# Designing a nanobody against PemK

The target is the growth inhibitor PemK from Methanolobus halotolerans.

Target sequence: MMRHGNTWKKSGSRKNMIAKWEVAVVDYPFTDGSGKKLRPTLVLTDPIQNDVILCQVTTKKPQDNYAVTLTSADMEYGPIKYPSWIRINKIFTLETKFIEFSIGKINQSKQHEVSSVLAKLFKNT

Starting nanobody: QVQLQESGGGLVQAGGSLRLSCAASGNPIGDNIYGWYRQAPGKEREFVAAILSNGTPYYADSVKGRFTISRDNAKNTVYLQMNSLKPEDTAVYYCASVENGYWGQGTQVTVSS

The predicted pose of the binder on its target:
Amino acid sequence: MMRHGNTWKKSGSRKNMIAKWEVAVVDYPFTDGSGKKLRPTLVLTDPIQNDVILCQVTTKKPQDNYAVTLTSADMEYGPIKYPSWIRINKIFTLETKFIEFSIGKINQSKQHEVSSVLAKLFKNT
Amino acid sequence: QVQLQESGGGLVQAGGSLRLSCAASGNPIGDNIYGWYRQAPGKEREFVAAILSNGTPYYADSVKGRFTISRDNAKNTVYLQMNSLKPEDTAVYYCASVENGYWGQGTQVTVSS
Repeated sequence: MMRHGNTWKKSGSRKNMIAKWEVAVVDYPFTDGSGKKLRPTLVLTDPIQNDVILCQVTTKKPQDNYAVTLTSADMEYGPIKYPSWIRINKIFTLETKFIEFSIGKINQSKQHEVSSVLAKLFKNT
Repeated sequence: QVQLQESGGGLVQAGGSLRLSCAASGNPIGDNIYGWYRQAPGKEREFVAAILSNGTPYYADSVKGRFTISRDNAKNTVYLQMNSLKPEDTAVYYCASVENGYWGQGTQVTVSS
């Protein structure tokens, strides 16, 4: 069962679930092993058992060809004030329990754009 | 780059209150998401609270109802009002500019029984 929620909580038979196309803040380990760091991400899949596939969101414009912009105009709901970049090539898998909250969801036009860049990534590399 | 300067930590008795502040400066000055984390000795750093650009807050379950996050965009400052403090709230508290990827230096909060 998929649900939108701000926090993970399991109570008996119920669970809040992250969904595809949400912009989620996840708690991701530092590469130096010093602990976890929150990172904004775009959720690329609905949960597959307790995992999702995500890509990074950042404020710094990447120099590769696999990033797209994320602005307030790209959101179906949720606040974005400062322009960002979705880094479609920076893909990773994460257990859903490490998702701290969702800030919103990208709209259909941006979903199509992301899907196109995903196809480009896997076709050309 | 962004600099974050925390203040307001200290020693307080159980049941007391503290207000933490975090002043953001540098380039880029704004972030869609600011947060507070804490790290107790021998434990992993953990999420405490976050606030979105429109003021929408999120809280870890352990602090919900006791802590309040707020932001003043004109002052580029984020606050954490901590009420009903417990000894288990003892930690170094870090402010974060989440999307920009910067942390403050931390401020110690110690809650005595």

The site spans several strands and adjoining loops of PemK. It mixes hydrophobic side chains, including L38, P79, F101 and I103, with charged ones such as K37 and K81.

At the start, the binder's CDR1 residue N32 hydrogen-bonds to the backbone of target K81 and Y82. CDR2 lies against target P79, F101 and I103, CDR3 reaches target L38, P40 and T59, and framework residues help cover target L38 and F101. Numbering is sequential along each chain, with no antibody scheme. Every structure and outcome here comes from a prediction and its score, not from an experiment.

1. N32M/G101W is predicted to bind far worse than the start. Methionine cannot make the side-chain hydrogen bonds that binder N32 offers the target backbone, and tryptophan adds bulk where binder G101 has no stable contact. Either could be responsible, but the variant cannot be placed reliably on the target.

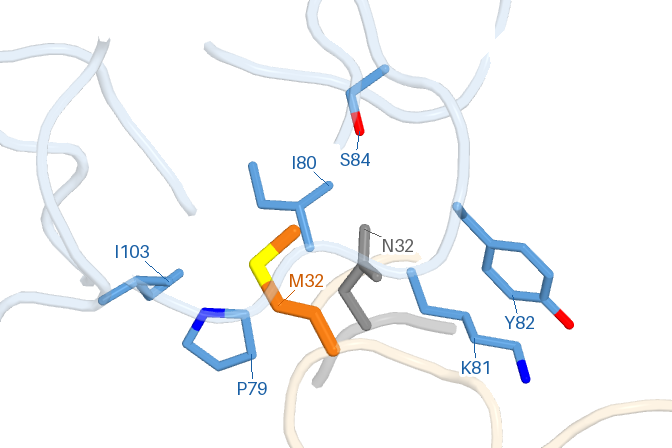
N32M near target I80, K81 and Y82, with the old side chain gray, the new one orange and target residues blue. Each close-up shows one of several predicted models, with close polar atoms joined by dashes; the discussion ignores those that don't recur across predictions.

2. D31E is inferior by the score. Binder D31 only grazes target Y82, and the longer glutamate, with the same charge, grazes target T59 as well. These faint contacts do not explain the loss.

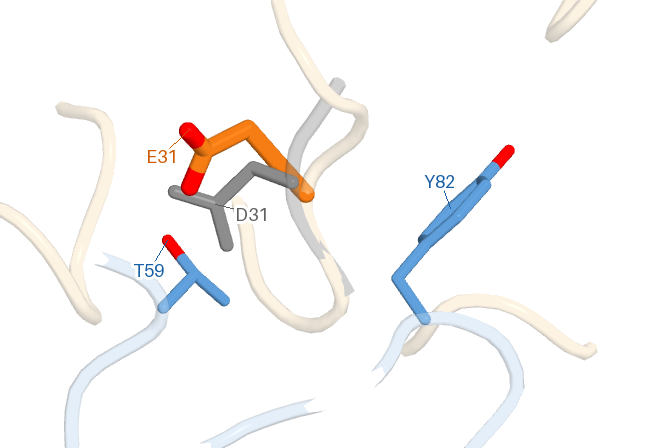
D31E beside target T59 and Y82.

3. P57T/Y58R is predicted to diminish binding. Binder position 57 makes no lasting contact either way. R58 keeps tyrosine's packing against target F101 and reaches W8, but lacks its hydrogen bond to the target S102 backbone. Binder L52 also leaves target I103, suggesting a looser hold on this strand.

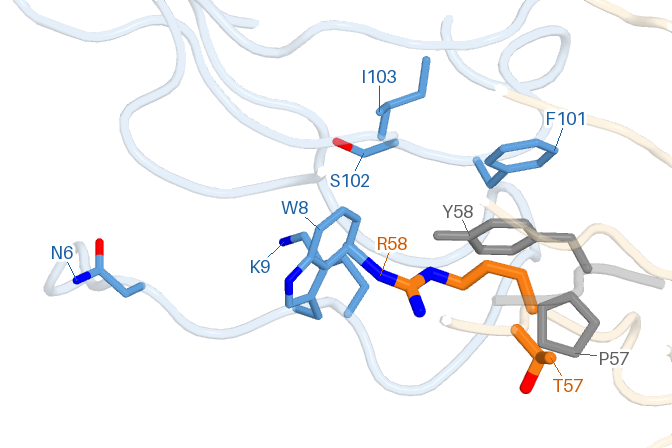
Y58R and P57T with target W8, F101, S102 and I103.

4. P57T/G101N is far inferior by the score. Binder T57 brushes target W8 and K9, while N101 gains packing on target K37 and a hydrogen bond to the L38 backbone. The binder shifts, gaining a salt bridge from its R45 to target D27 but losing N32's hold on target I80, K81 and Y82. The new contacts apparently fail to compensate.

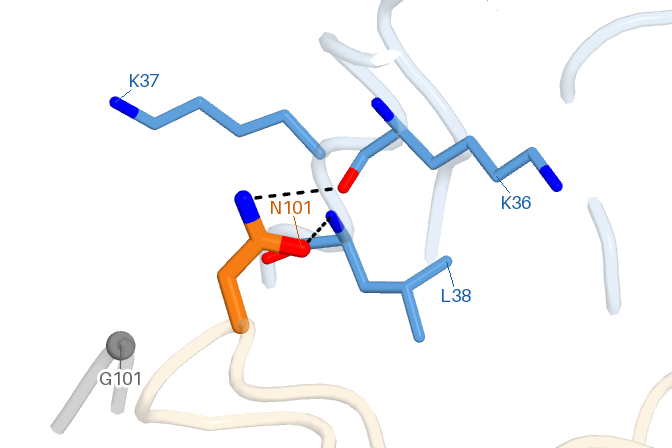
G101N beside target K36, K37 and L38.

5. S53W/T56S is predicted to bind worse. Binder W53 touches target I80 as well as serine's partner K81, and S56 skims target P79. The binder moves, however, and its Y58 and E99 lose their hydrogen bonds to target S102 and S84, which may outweigh the added packing.

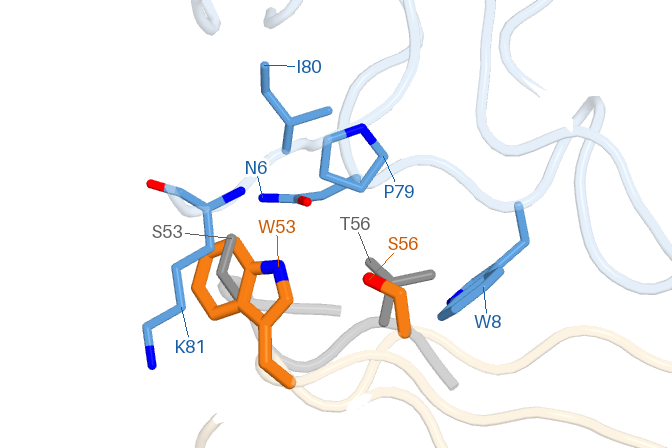
S53W and T56S with target P79, I80 and K81.

6. G30E/V98I is predicted to diminish binding, so the start remains the running best. Binder E30 rests against target Y82, which glycine hardly reaches, and I98 meets target L38 just as valine does. The contacts offer no clear cause.

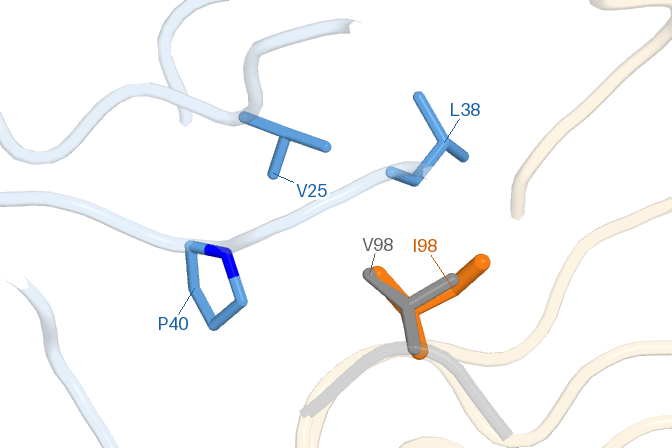
V98I among target V25, L38 and P40.

7. Y58R/E99L is superior by the score and becomes the running best. Binder R58 preserves tyrosine's contacts with target F101 and the S102 backbone. L99 trades glutamate's polar partners, target T58, T59 and S84, for V25 and R39 while keeping P40, a setting that plausibly suits a hydrophobic side chain. The pose shifts: binder N32 releases the target loop, L52 and V98 reach target F101, and Y37 hydrogen-bonds to target E100. Neither substitution is tested alone, so the credit belongs to the pair.

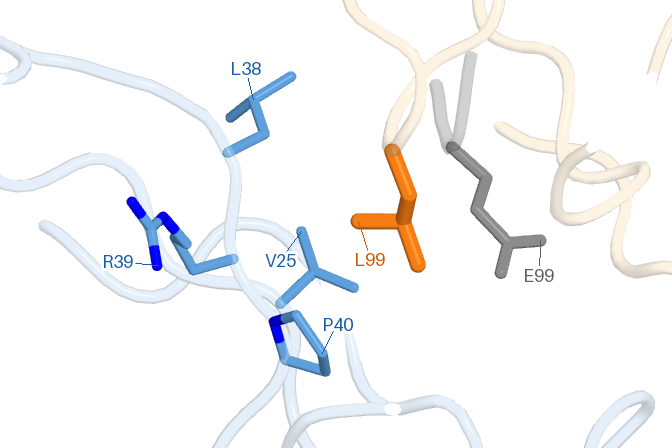
E99L with target V25, R39 and P40, the old binder overlaid on the new pose.

8. D31E/N54R is predicted to bind far worse than the new running best. Beforehand, binder D31 lightly touches target K81 and Y82, and N54 sits against target P79. Arginine might be repelled by nearby target K81, but there is no dependable pose in which to check.

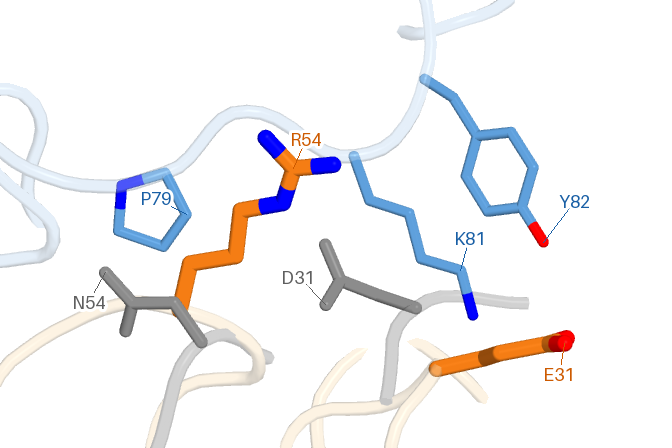
D31E and N54R overlaid on the earlier pose, near target P79, K81 and Y82.

9. N54D/T56S is predicted to boost binding, and both substitutions are kept. Binder position 54 still rests on target P79, and 56 still has no steady partner, so the contacts do not explain the gain. One possibility is that a negative charge suits the neighborhood of target K81.

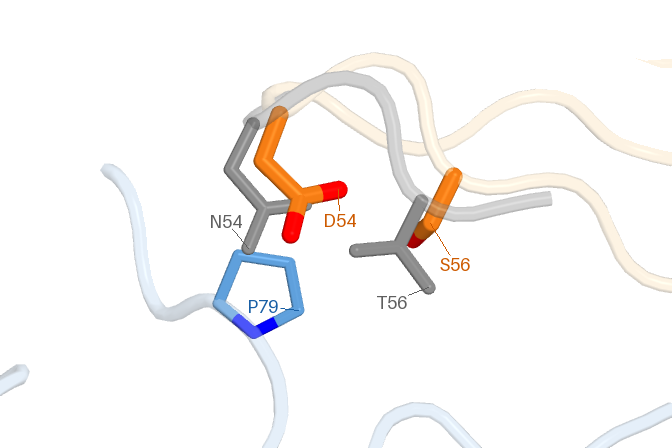
N54D and T56S near target P79.

10. I33S/L52Y is far inferior by the score, with no trustworthy pose. In the running best, binder I33 covers target F101 and I103, while L52 covers target P79 and F101. Making one small and polar while enlarging the other probably spoils this hydrophobic fit.

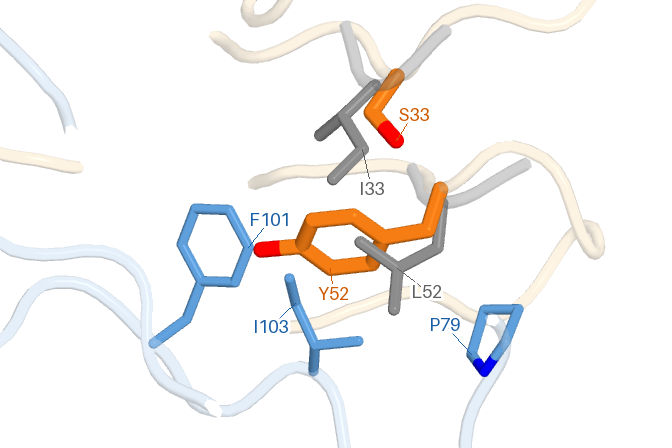
L52Y and I33S overlaid on the earlier pose, with target P79, F101 and I103.

11. I33L/D54E is predicted to diminish binding sharply. Binder L33 keeps target F101 but swaps I103 for V25, while E54 stays on target P79. The binder shifts and regains its N32 contacts, yet loses a salt bridge from D31 to target K81, Y37's bond to target E100 and L52's packing on target F101. Even conservative substitutions can rearrange a modelled interface.

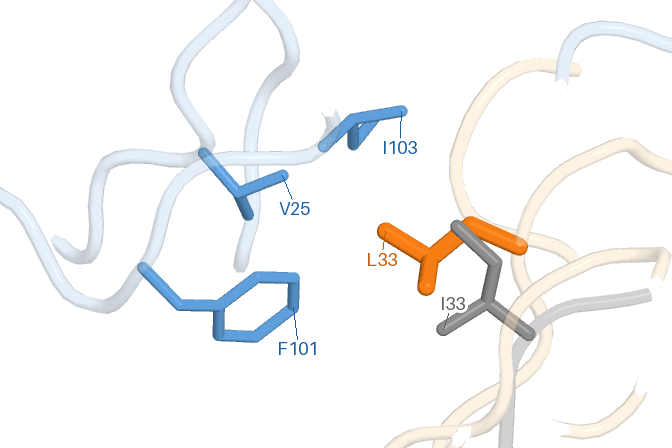
I33L among target V25, F101 and I103.

12. R58F/V98F is predicted to bind far worse. Binder R58 by now hydrogen-bonds to the backbone of both target S102 and I103. Phenylalanine cannot do this, though it contacts target S11 and F101. Binder F98 keeps target L38 but exchanges F101 for V25. The pose moves and the bonds to target K81 and E100 break, so lost polar contacts may be the cost.

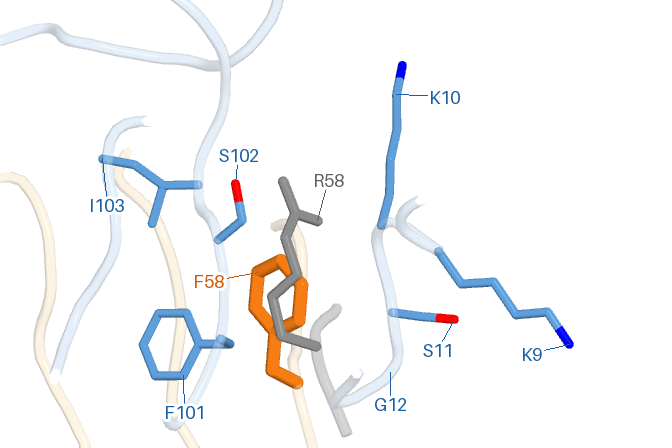
R58F with target S11, F101, S102 and I103.

13. I33P/S53R is greatly inferior by the score and yields no reliable pose. Proline constrains the backbone and replaces the binder isoleucine that covers target F101 and I103. Arginine puts a positive charge where serine meets target K81. Either could be harmful.

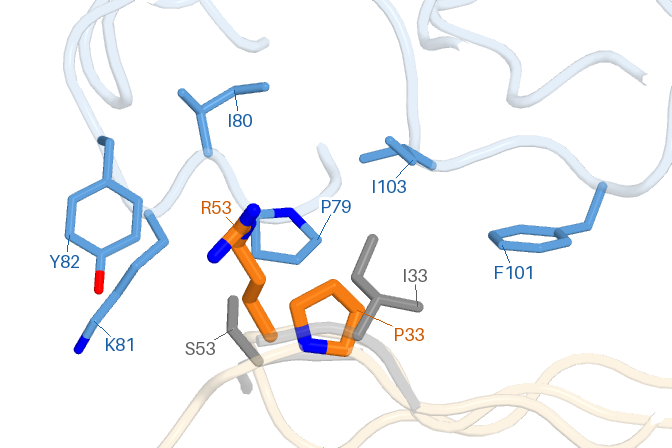
S53R and I33P overlaid on the earlier pose, near target K81, F101 and I103.

14. R58Y/V98S is predicted to diminish binding greatly. The restored binder tyrosine touches target F101 without arginine's bonds to the backbone. S98 merely brushes target K37 and L38, whereas valine packs against L38 and F101. As the pose shifts, binder I33 leaves target F101 and I103 for L38, suggesting that the hydrophobic cluster loosens.

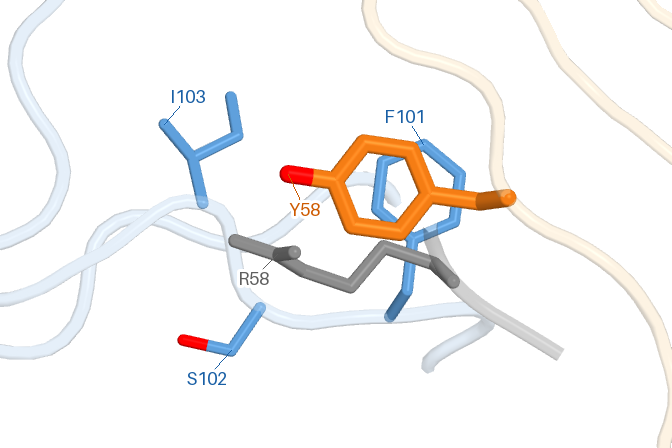
R58Y beside target F101, S102 and I103.

15. D54R/R58T is predicted to bind far worse, and its placement is uncertain. The binder's charge reverses beside target P79, and threonine is probably too short to reach the target S102 and I103 backbone as arginine does. This step cannot separate the two effects.

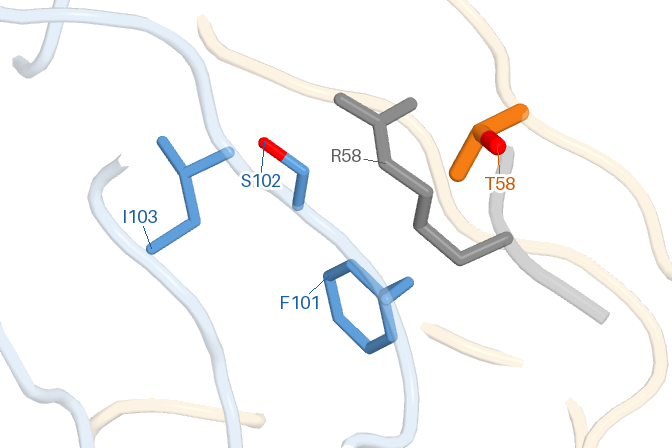
R58T near target F101, S102 and I103.

16. S53W is superior by the score and is carried forward. Where binder serine touches only target K81, the broad tryptophan ring spreads over P79, I80, K81, Y82 and I103. That seems to outweigh losing binder Y37's bond to target E100 and some packing on target P40 and L38. The variant in step 5 also has W53 and S56 but lacks N54D/Y58R/E99L, so the benefit appears to depend on the surrounding interface.

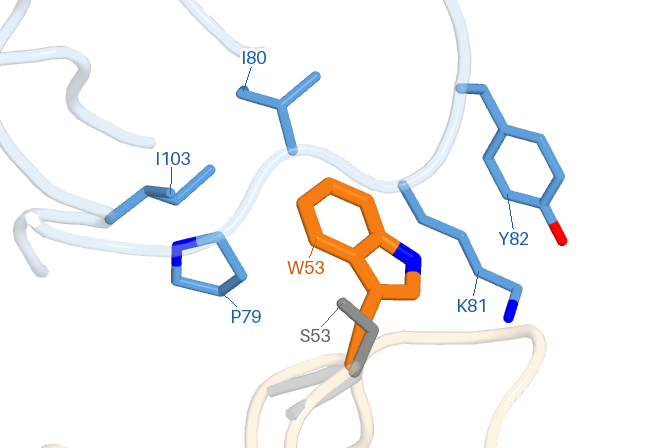
S53W with target P79, I80, K81, Y82 and I103.

17. G30Q leaves predicted binding essentially unchanged and is not kept. Binder G30 scarcely touches target K81, whereas Q30 hydrogen-bonds to it through its own backbone. A backbone bond also appears between binder V98 and target L38. Neither uses the new side chain, and extra modelled bonds need not improve a design.

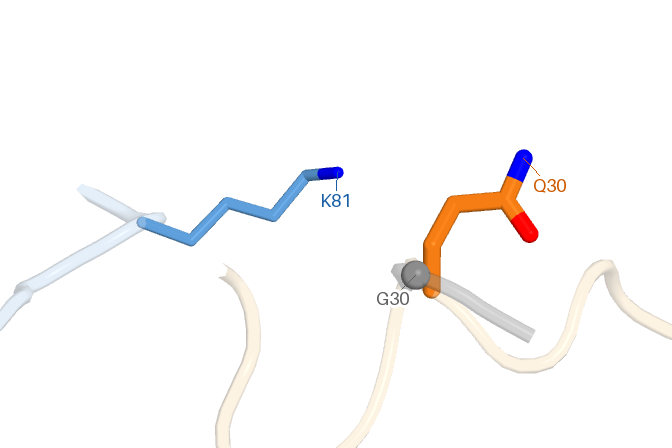
G30Q beside target K81.

18. W53D/L99W is far inferior by the score. Binder D53 touches target K81 and bonds to its backbone but gives up tryptophan's wider coverage. In a shifted pose, binder W99 leaves leucine's partners, target V25 and R39, for P40, V57, I80, Y82 and I103, and binder R58 loses its bond to target I103. Reaching the same loop from position 99 apparently does not replace W53.

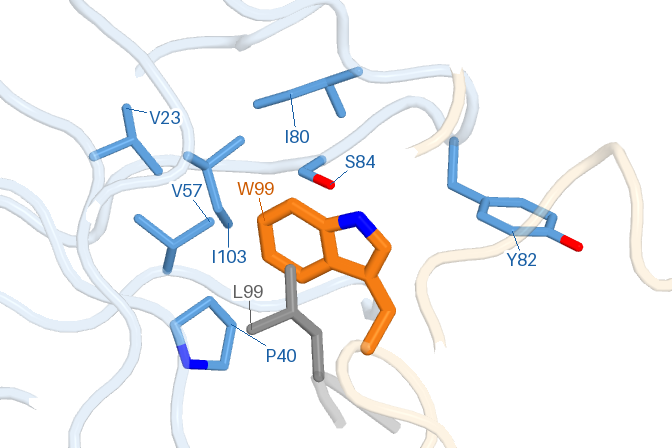
L99W with target P40, V57, I80, Y82 and I103, the old binder overlaid on the new pose.

The overall best is the design from step 16. It carries S53W/N54D/T56S/Y58R/E99L, has a confidently modelled interface and is predicted to bind far better than the start.

Final nanobody: QVQLQESGGGLVQAGGSLRLSCAASGNPIGDNIYGWYRQAPGKEREFVAAILWDGSPRYADSVKGRFTISRDNAKNTVYLQMNSLKPEDTAVYYCASVLNGYWGQGTQVTVSS

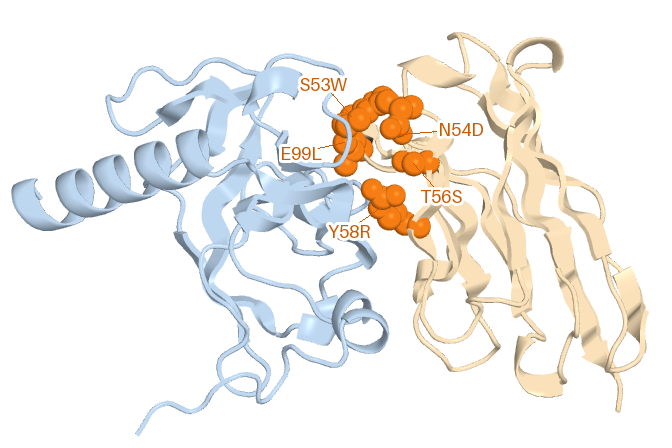
The final complex, with the target pale blue, the binder pale orange and side chains that differ from the start as orange spheres.

The predictions favor a close hydrophobic fit around target F101, I103 and L38, supplied by binder I33, Y37, F47, A50, L52 and V98. Next to this cluster, they favor tryptophan at binder 53 across the target loop from P79 to Y82, and leucine at 99 against target V25 and R39.

Polar contacts complete the interface. Binder R58 donates hydrogen bonds to the target S102 and I103 backbone, R45 pairs with target D27, and the backbone of D31 bonds to target Y82. Aspartate is the favored choice at binder 54, beside target P79. These preferences depend on context: R58 is favored together with L99, D54 together with S56, and W53 once those are present.

The predictions argue against reshaping binder 33, 52 or 98, putting arginine at 53 or 54, and giving up R58's bonds to the target backbone, although each of these warnings rests on paired substitutions.